Nanobody substitutions against a chagasin domain protein

The target is a proteinase inhibitor I42 chagasin domain-containing protein from Chloroflexota, possibly a single domain of it.

Target sequence: MPGSVWRITSPKANETLDGVLPIVGTADFRPEDVQFYKFELGMPRADNPNEFDWVTLGETRNTPVINGQMEWLYANGLPPGTYILRLILVQWDGNYVGQPYEVAFTIAR

Starting nanobody: QVQLVESGGGSVQAGGSLRLSCAASGKISKSYVLGWFRQAPGKEREGVAALPIREGSPYYADSVKGRFTVSLDNAKNTVYLQMNSLKPEDTALYYCAAITLVKDEKKPYKFKWYWGQGTQVTVSA

The site combines a largely hydrophobic surface (target Val20, Leu41, Met43, Val55, Leu57, Trp72, Tyr74, Leu78 and Pro79) with polar loop residues, including Asn76 and the stretch from Glu59 to Thr63. Numbering is sequential along each chain, with no antibody scheme applied. Every substitution is in the nanobody, and each trial is compared with the parent, the best design so far. Nothing here has been made or tested; structures and binding outcomes alike are predictions.

The first trial pairs p.Ser31Thr in CDR1 with p.Tyr109Pro in CDR3, and predicted affinity falls far below the parent's. No reliable complex emerges. In the parent, the Ser31 backbone hydrogen-bonds to target Asn76 and Tyr109 lies against target Met43. Proline removes that ring and constrains the loop, which may be the costlier change.

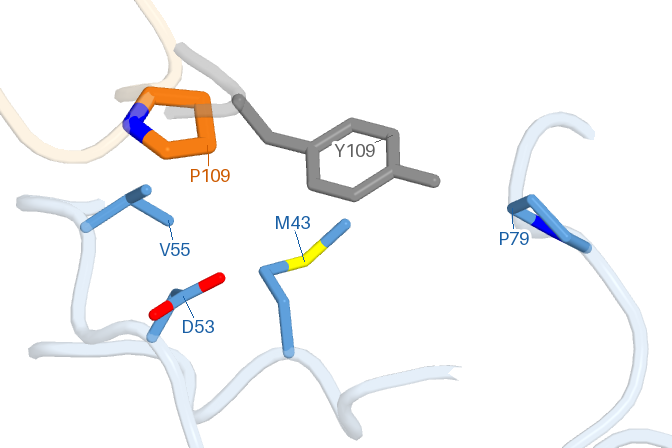
p.Tyr109Pro beside target Met43, Val55 and Pro79, with the old side chain gray, the new one orange and target residues blue. These views use one predicted model apiece and draw its polar contacts as dashes; the text goes by what most predictions agree on, which may be fewer bonds.

Next come p.Leu101Phe and p.Tyr109Trp, both in CDR3, which appear to impair binding in the model. Trp109 keeps target Met43 and adds Pro79, and Trp113 reaches target Gly58. However, Phe101 touches only target Leu78, where leucine also met Met43. The two larger rings may not settle well together in this setting.

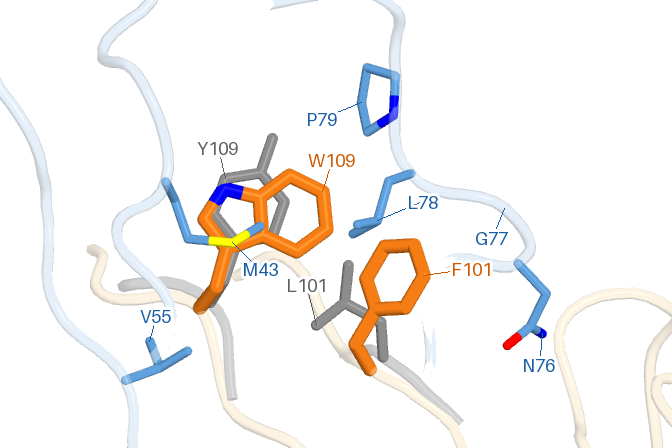
p.Leu101Phe and p.Tyr109Trp near target Met43, Leu78 and Pro79.

The variant with p.Tyr32His in CDR1 and p.Tyr109Glu shows much poorer predicted binding, with no dependable pose. Tyr32 only grazes target Asn76 in the parent. Glutamate at 109 would put a charge against target Met43, plausibly a poor exchange for an aromatic ring.

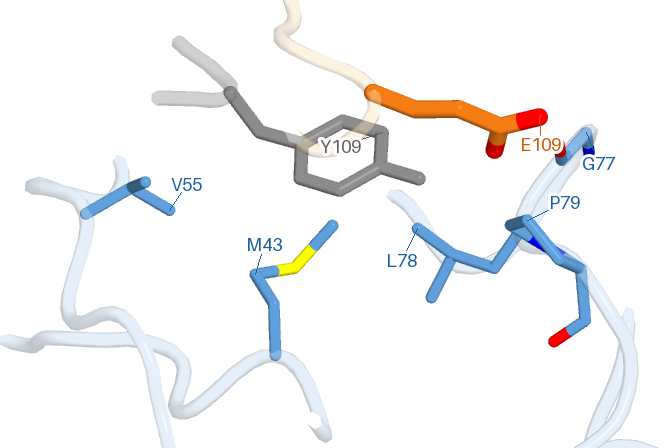
p.Tyr109Glu, laid onto the parent's pose, near target Met43, Leu78 and Pro79.

With p.Leu34Val in CDR1 and p.Leu101Phe and p.Lys110Val in CDR3, computed affinity trails the parent's by a wide margin. The complex cannot be placed with confidence. Leu34 has no lasting target contact in the parent and Lys110 merely brushes target Val55, so the contacts offer little explanation.

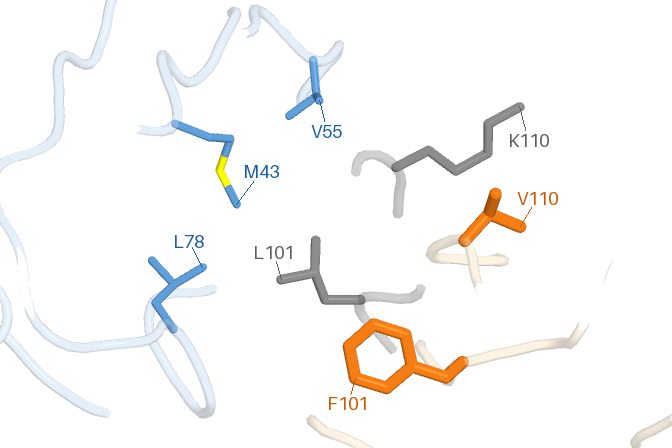
p.Leu101Phe and p.Lys110Val, laid onto the parent's pose, near target Met43, Val55 and Leu78.

Modeled together, p.Ser31Ala, p.Tyr59Arg in CDR2 and p.Phe111Leu in CDR3 appear to weaken binding severely, leaving no trustworthy pose. In the parent, Tyr59 rests on target Trp72, while Phe111 spans target Leu41, Val55, Leu57 and Tyr74. Removing both rings probably strips away much hydrophobic packing.

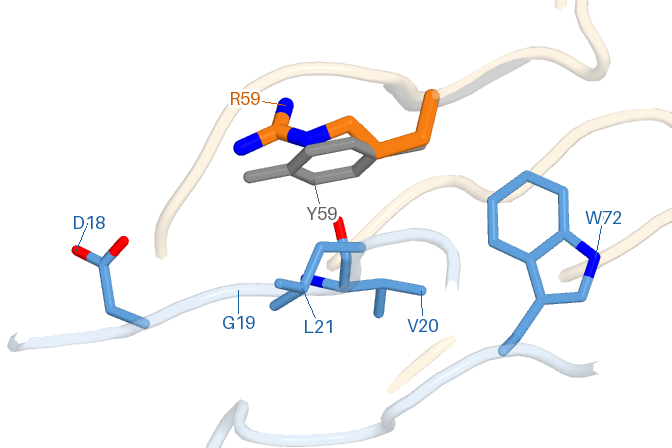
p.Tyr59Arg, laid onto the parent's pose, near target Gly19, Val20 and Trp72.

A variant combining p.Val33Leu in CDR1 with p.Glu55Leu and p.Tyr59Met in CDR2 is predicted to bind far more poorly. Its placement is uncertain. Leucine might crowd the spot where Val33 meets target Val20 and Tyr74, and methionine lacks tyrosine's flat face. Glu55 only skims target Gly19 and Asn76 in the parent.

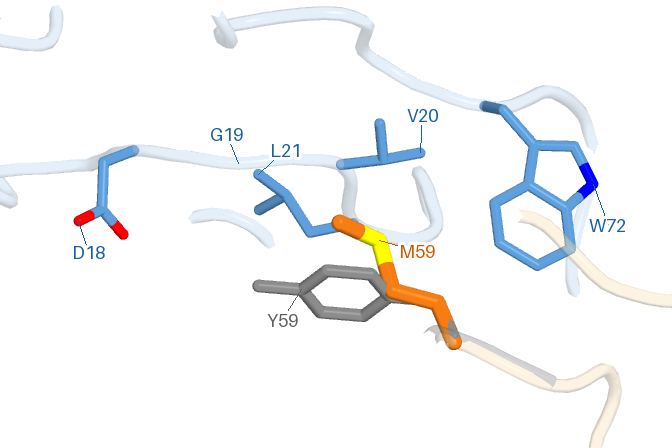
p.Tyr59Met, laid onto the parent's pose, near target Gly19, Val20 and Trp72.

The predicted affinity conferred by p.Ser31Arg and p.Tyr109Leu roughly equals the parent's. Arg31 preserves the hydrogen bond to target Asn76, understandably, since the backbone makes it. Leu109 trades target Met43 for Pro79, and Leu101 also leaves Met43. An aliphatic side chain thus seems tolerable at 109, and the parent stays.

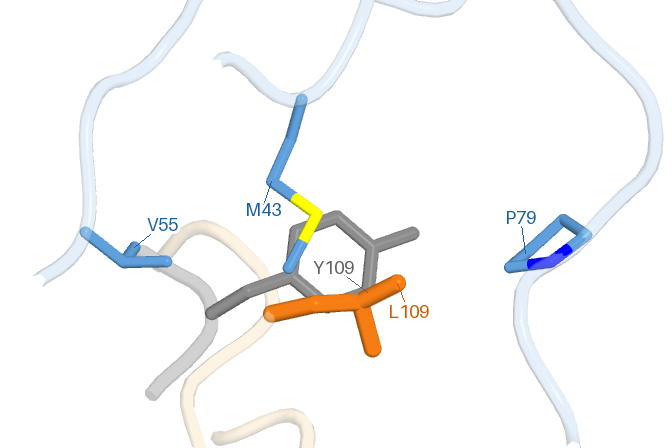
p.Tyr109Leu near target Met43, Val55 and Pro79.

The next model contains p.Pro52Val in CDR2 with p.Leu101Phe and p.Trp113Met in CDR3, and they appear to enhance binding. Phe101 now lies among target Leu41, Met43, Tyr74 and Leu78. Met113 meets target Gly58 rather than Tyr74, and Phe111 gives up target Leu41 for Gly58. Val52 keeps target Asn76 but loses Val20, as Val33 largely does, while Tyr59 leaves target Trp72 and rests on Gly19 and Val20. Shrinking 113 may let the new ring seat, though no substitution is isolated. All three are carried forward as the new parent.

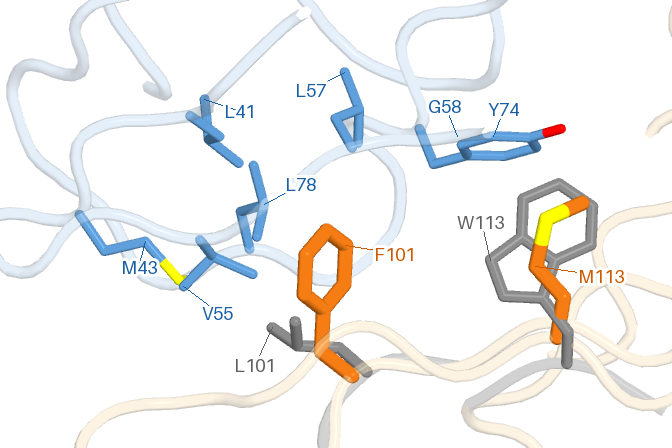
p.Leu101Phe and p.Trp113Met among target Leu41, Met43, Gly58, Tyr74 and Leu78.

The p.Val52Phe and p.Tyr59Arg variant shows much poorer computed binding and no credible pose. Phenylalanine may be too bulky where valine meets target Asn76, and arginine brings charge to the nonpolar contact with target Gly19 and Val20.

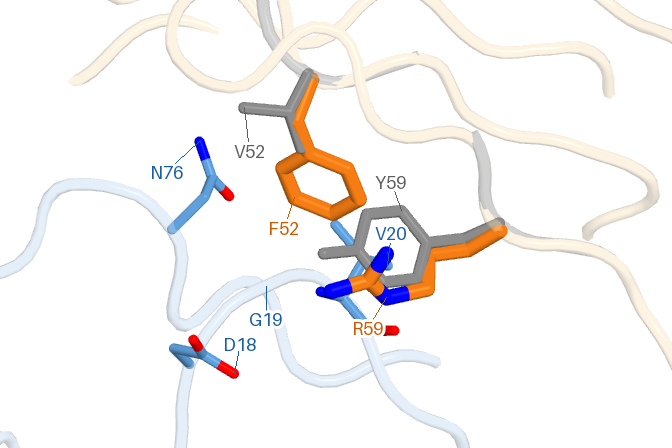
p.Tyr59Arg and p.Val52Phe, laid onto the parent's pose, near target Gly19, Val20 and Asn76.

With p.Tyr59Phe and p.Phe111Leu, expected affinity trails the parent's. Phe59 keeps target Gly19 and Val20 and adds Trp72. Leu111 holds target Leu57 and Tyr74, but both it and Met113 lose target Gly58. A flat ring probably covers the exposed glycine backbone better than a branched chain does.

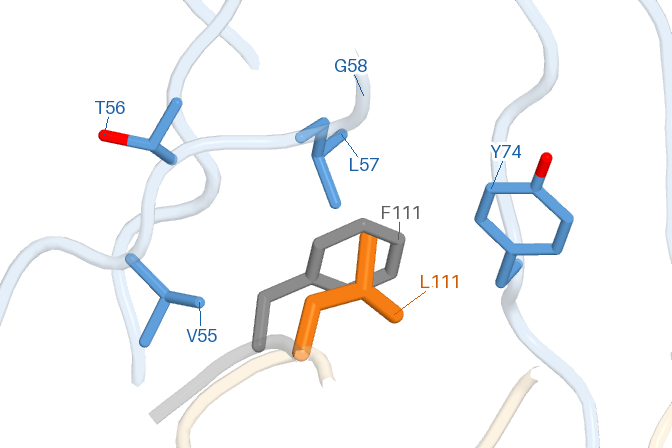
p.Phe111Leu near target Leu57, Gly58 and Tyr74.

Introducing p.Val52His with p.Pro108Lys and p.Phe111His in CDR3 appears to impair modeled binding greatly, and the pose becomes unreliable. Histidine is a polar substitute for the ring lying on target Leu57, Gly58 and Tyr74. Losing Pro108, which rests on target Asp53, may also loosen the loop.

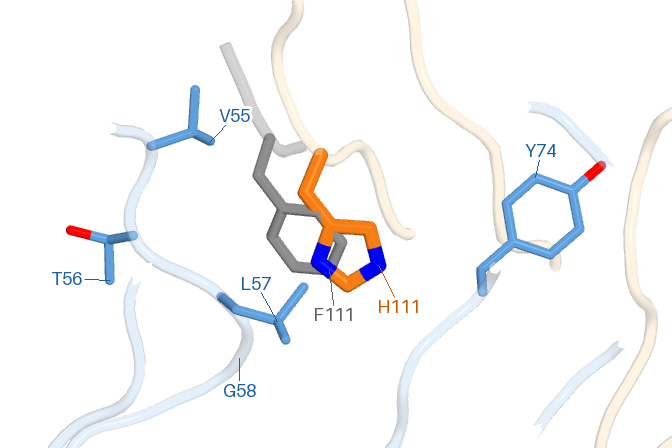
p.Phe111His near target Leu57, Gly58 and Tyr74.

The variant with p.Leu34Val, p.Pro108Lys and p.Tyr109Trp shows far poorer predicted binding. Trp109 adds target Pro79 and a backbone hydrogen bond to Asp53, Tyr32 gains target Tyr74 and Gly77, and Val34 stays clear of the target. But Lys108, still against target Asp53, comes close to target Arg45, and framework Glu44 loses packing on target Asn62 and Thr63 and a hydrogen bond to the latter. Charge repulsion and that weakened anchor may outweigh the gains.

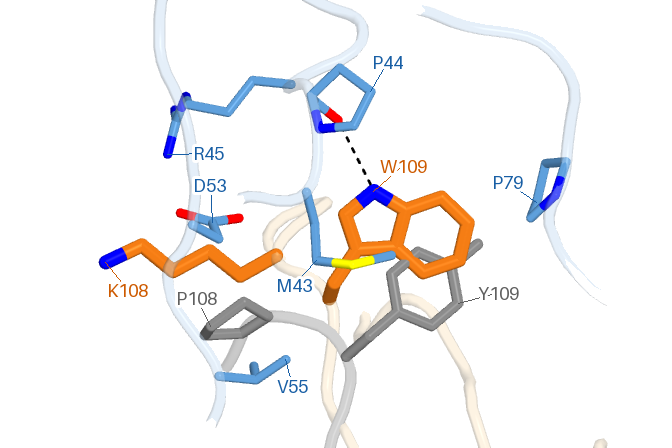
p.Tyr109Trp and p.Pro108Lys near target Met43, Arg45, Asp53 and Pro79.

The predicted affinity conferred by p.Val33Thr and p.Tyr109Trp exceeds the parent's. Threonine is about valine's size but carries a hydroxyl, and it turns a glancing contact with target Asn76 into a hydrogen bond. Trp109 spans target Met43 and Pro79, and Phe101 adds target Leu57, while Pro108 eases off target Asp53. Tryptophan has also appeared in weaker variants, so its value seems to depend on its company. Both substitutions enter the new parent.

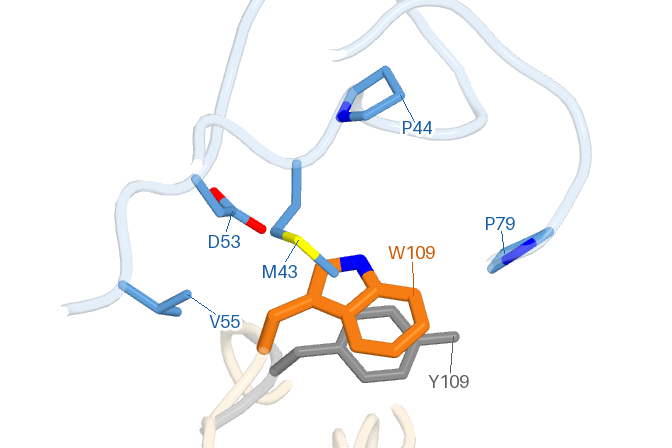
p.Tyr109Trp near target Met43, Asp53 and Pro79.

In the model, p.Ser31Ile with p.Ile99Gln in CDR3 appears to reduce binding sharply, with no convincing complex. Ser31 by now only brushes target Asn76, whereas Ile99 packs against target Tyr74. A polar amide may suit that ring less well.

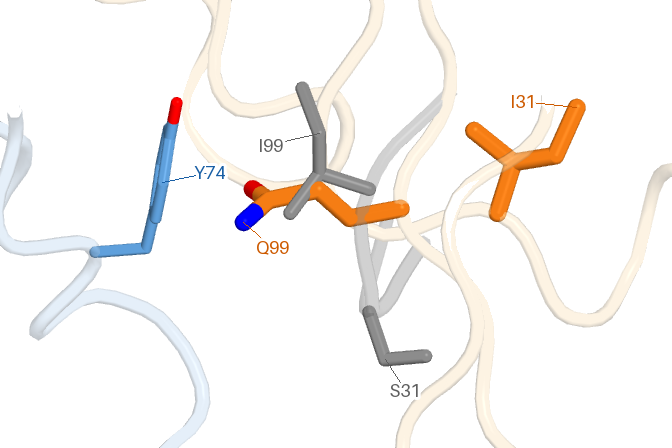
p.Ile99Gln and p.Ser31Ile, laid onto the parent's pose, with target Tyr74.

The p.Tyr32His and p.Phe111Tyr variant is computed to bind much more poorly. His32 just grazes target Asn76, and Tyr111 retains target Leu57, Gly58 and Tyr74. Pro108 regains target Asp53, but Phe101 loses target Leu57 and Met113 loses Gly58. The added hydroxyl may disturb its neighbors, though these modest shifts hardly explain so large a drop.

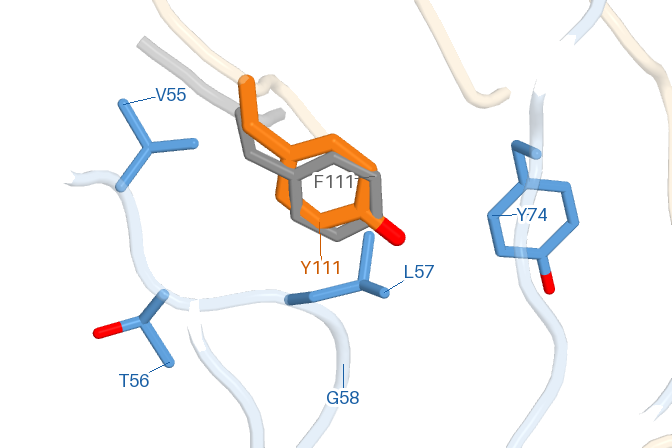
p.Phe111Tyr near target Leu57, Gly58 and Tyr74.

With p.Ile99Leu, p.Phe101Trp and p.Phe111Leu, predicted affinity falls short of the parent's. Leu99 still meets target Tyr74. Trp101 keeps most of phenylalanine's contacts, exchanging packing on target Tyr74 for a hydrogen bond to its backbone. Leu111 retains only target Tyr74, and Met113 leaves target Gly58, again suggesting that leucine underfills this spot.

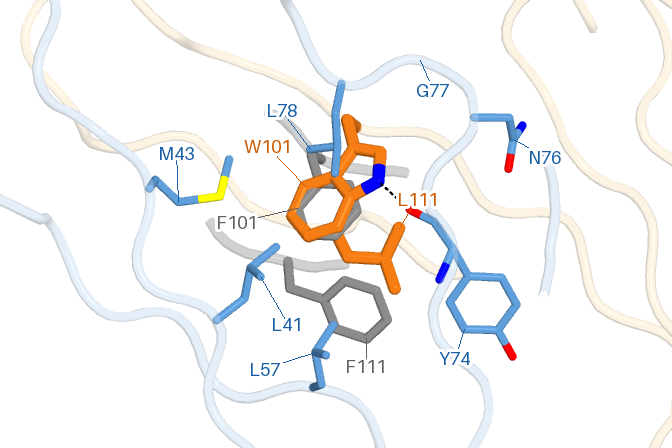
p.Phe101Trp and p.Phe111Leu among target Leu41, Met43, Leu57, Tyr74 and Leu78.

Restoring two starting residues, p.Val52Pro and p.Phe101Leu, appears to impair modeled binding. Pro52 recovers target Val20, but Leu101 reaches only target Met43 and Leu78. Phe111 returns to target Leu41, abandoning Gly58 and Tyr74, and Met113 loses Gly58 too. The ring at 101 may therefore help position its neighbors.

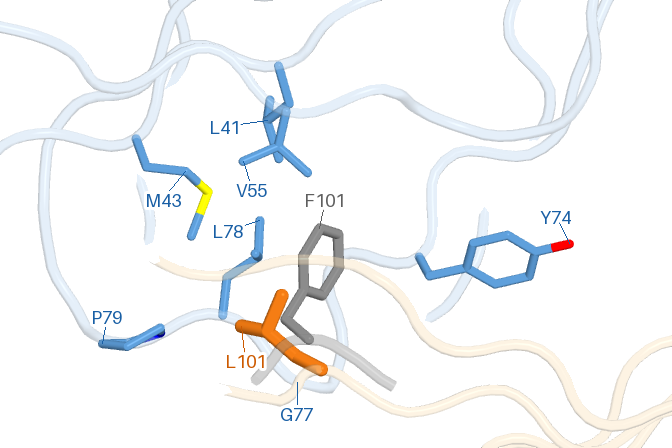
p.Phe101Leu near target Leu41, Met43, Tyr74 and Leu78.

The variant with p.Thr33Leu, p.Tyr59Phe and p.Pro108Gln shows far poorer predicted binding. Leu33 packs against target Val20, Tyr74 and Asn76 but cannot make threonine's hydrogen bond, and Phe101 loses target Tyr74. Phe59 again adds target Trp72, while Gln108 makes no lasting contact. The extra packing seems not to repay what is lost.

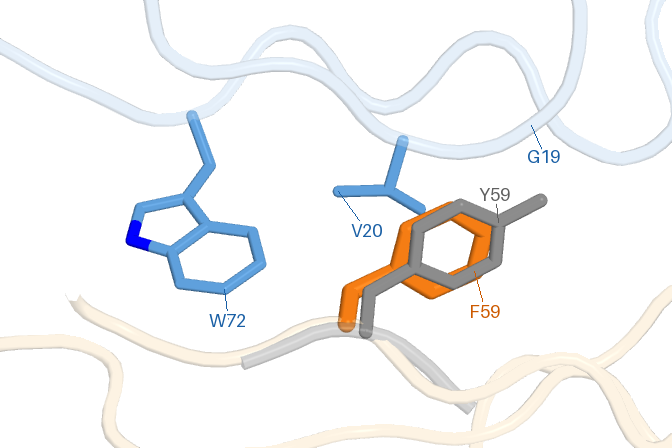
p.Tyr59Phe near target Gly19, Val20 and Trp72.

The best design carries p.Val33Thr, p.Pro52Val, p.Leu101Phe, p.Tyr109Trp and p.Trp113Met. Its interface is confidently modeled, and it is predicted to bind far better than the starting nanobody.

Final nanobody: QVQLVESGGGSVQAGGSLRLSCAASGKISKSYTLGWFRQAPGKEREGVAALVIREGSPYYADSVKGRFTVSLDNAKNTVYLQMNSLKPEDTALYYCAAITFVKDEKKPWKFKMYWGQGTQVTVSA

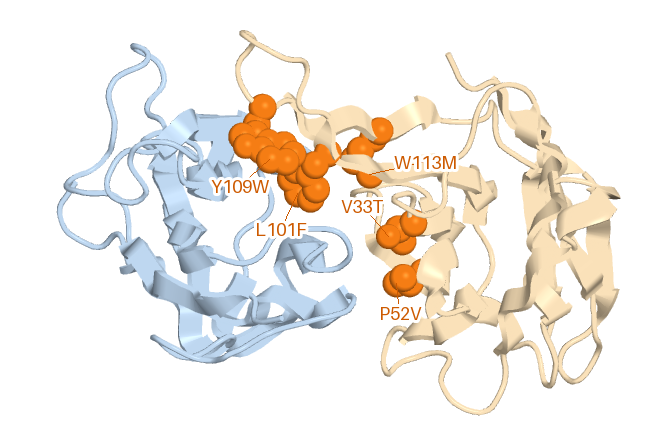
The whole final complex, with the target pale blue, the nanobody pale orange and side chains that differ from the start as orange spheres.

For this target, the predictions favor a hydrophobic CDR3. Phe101 covers target Leu41, Met43, Leu57, Tyr74 and Leu78; Phe111 lies on target Leu57, Gly58 and Tyr74; and Trp109 bridges target Met43 and Pro79. Ile99 and Met113 complete the patch at target Tyr74 and Gly58. Around it, the predictions favor a small hydrogen-bonding residue at 33 and a compact one at 52, both facing target Asn76, with tyrosine at 59 against target Gly19 and Val20. The framework supplies the polar anchor: Glu44 hydrogen-bonds to target Asn62 and Thr63, and nanobody Arg45 forms a salt bridge with target Glu59 and a backbone hydrogen bond to Arg61.

The predictions disfavor variants with polar or charged replacements in the hydrophobic patch, proline at 109, any tested replacement of Phe111 or Tyr59, extra bulk at 33 or 52, or replacement of Pro108, where lysine approaches target Arg45. Because every trial changes several residues, these preferences are inferred from combinations.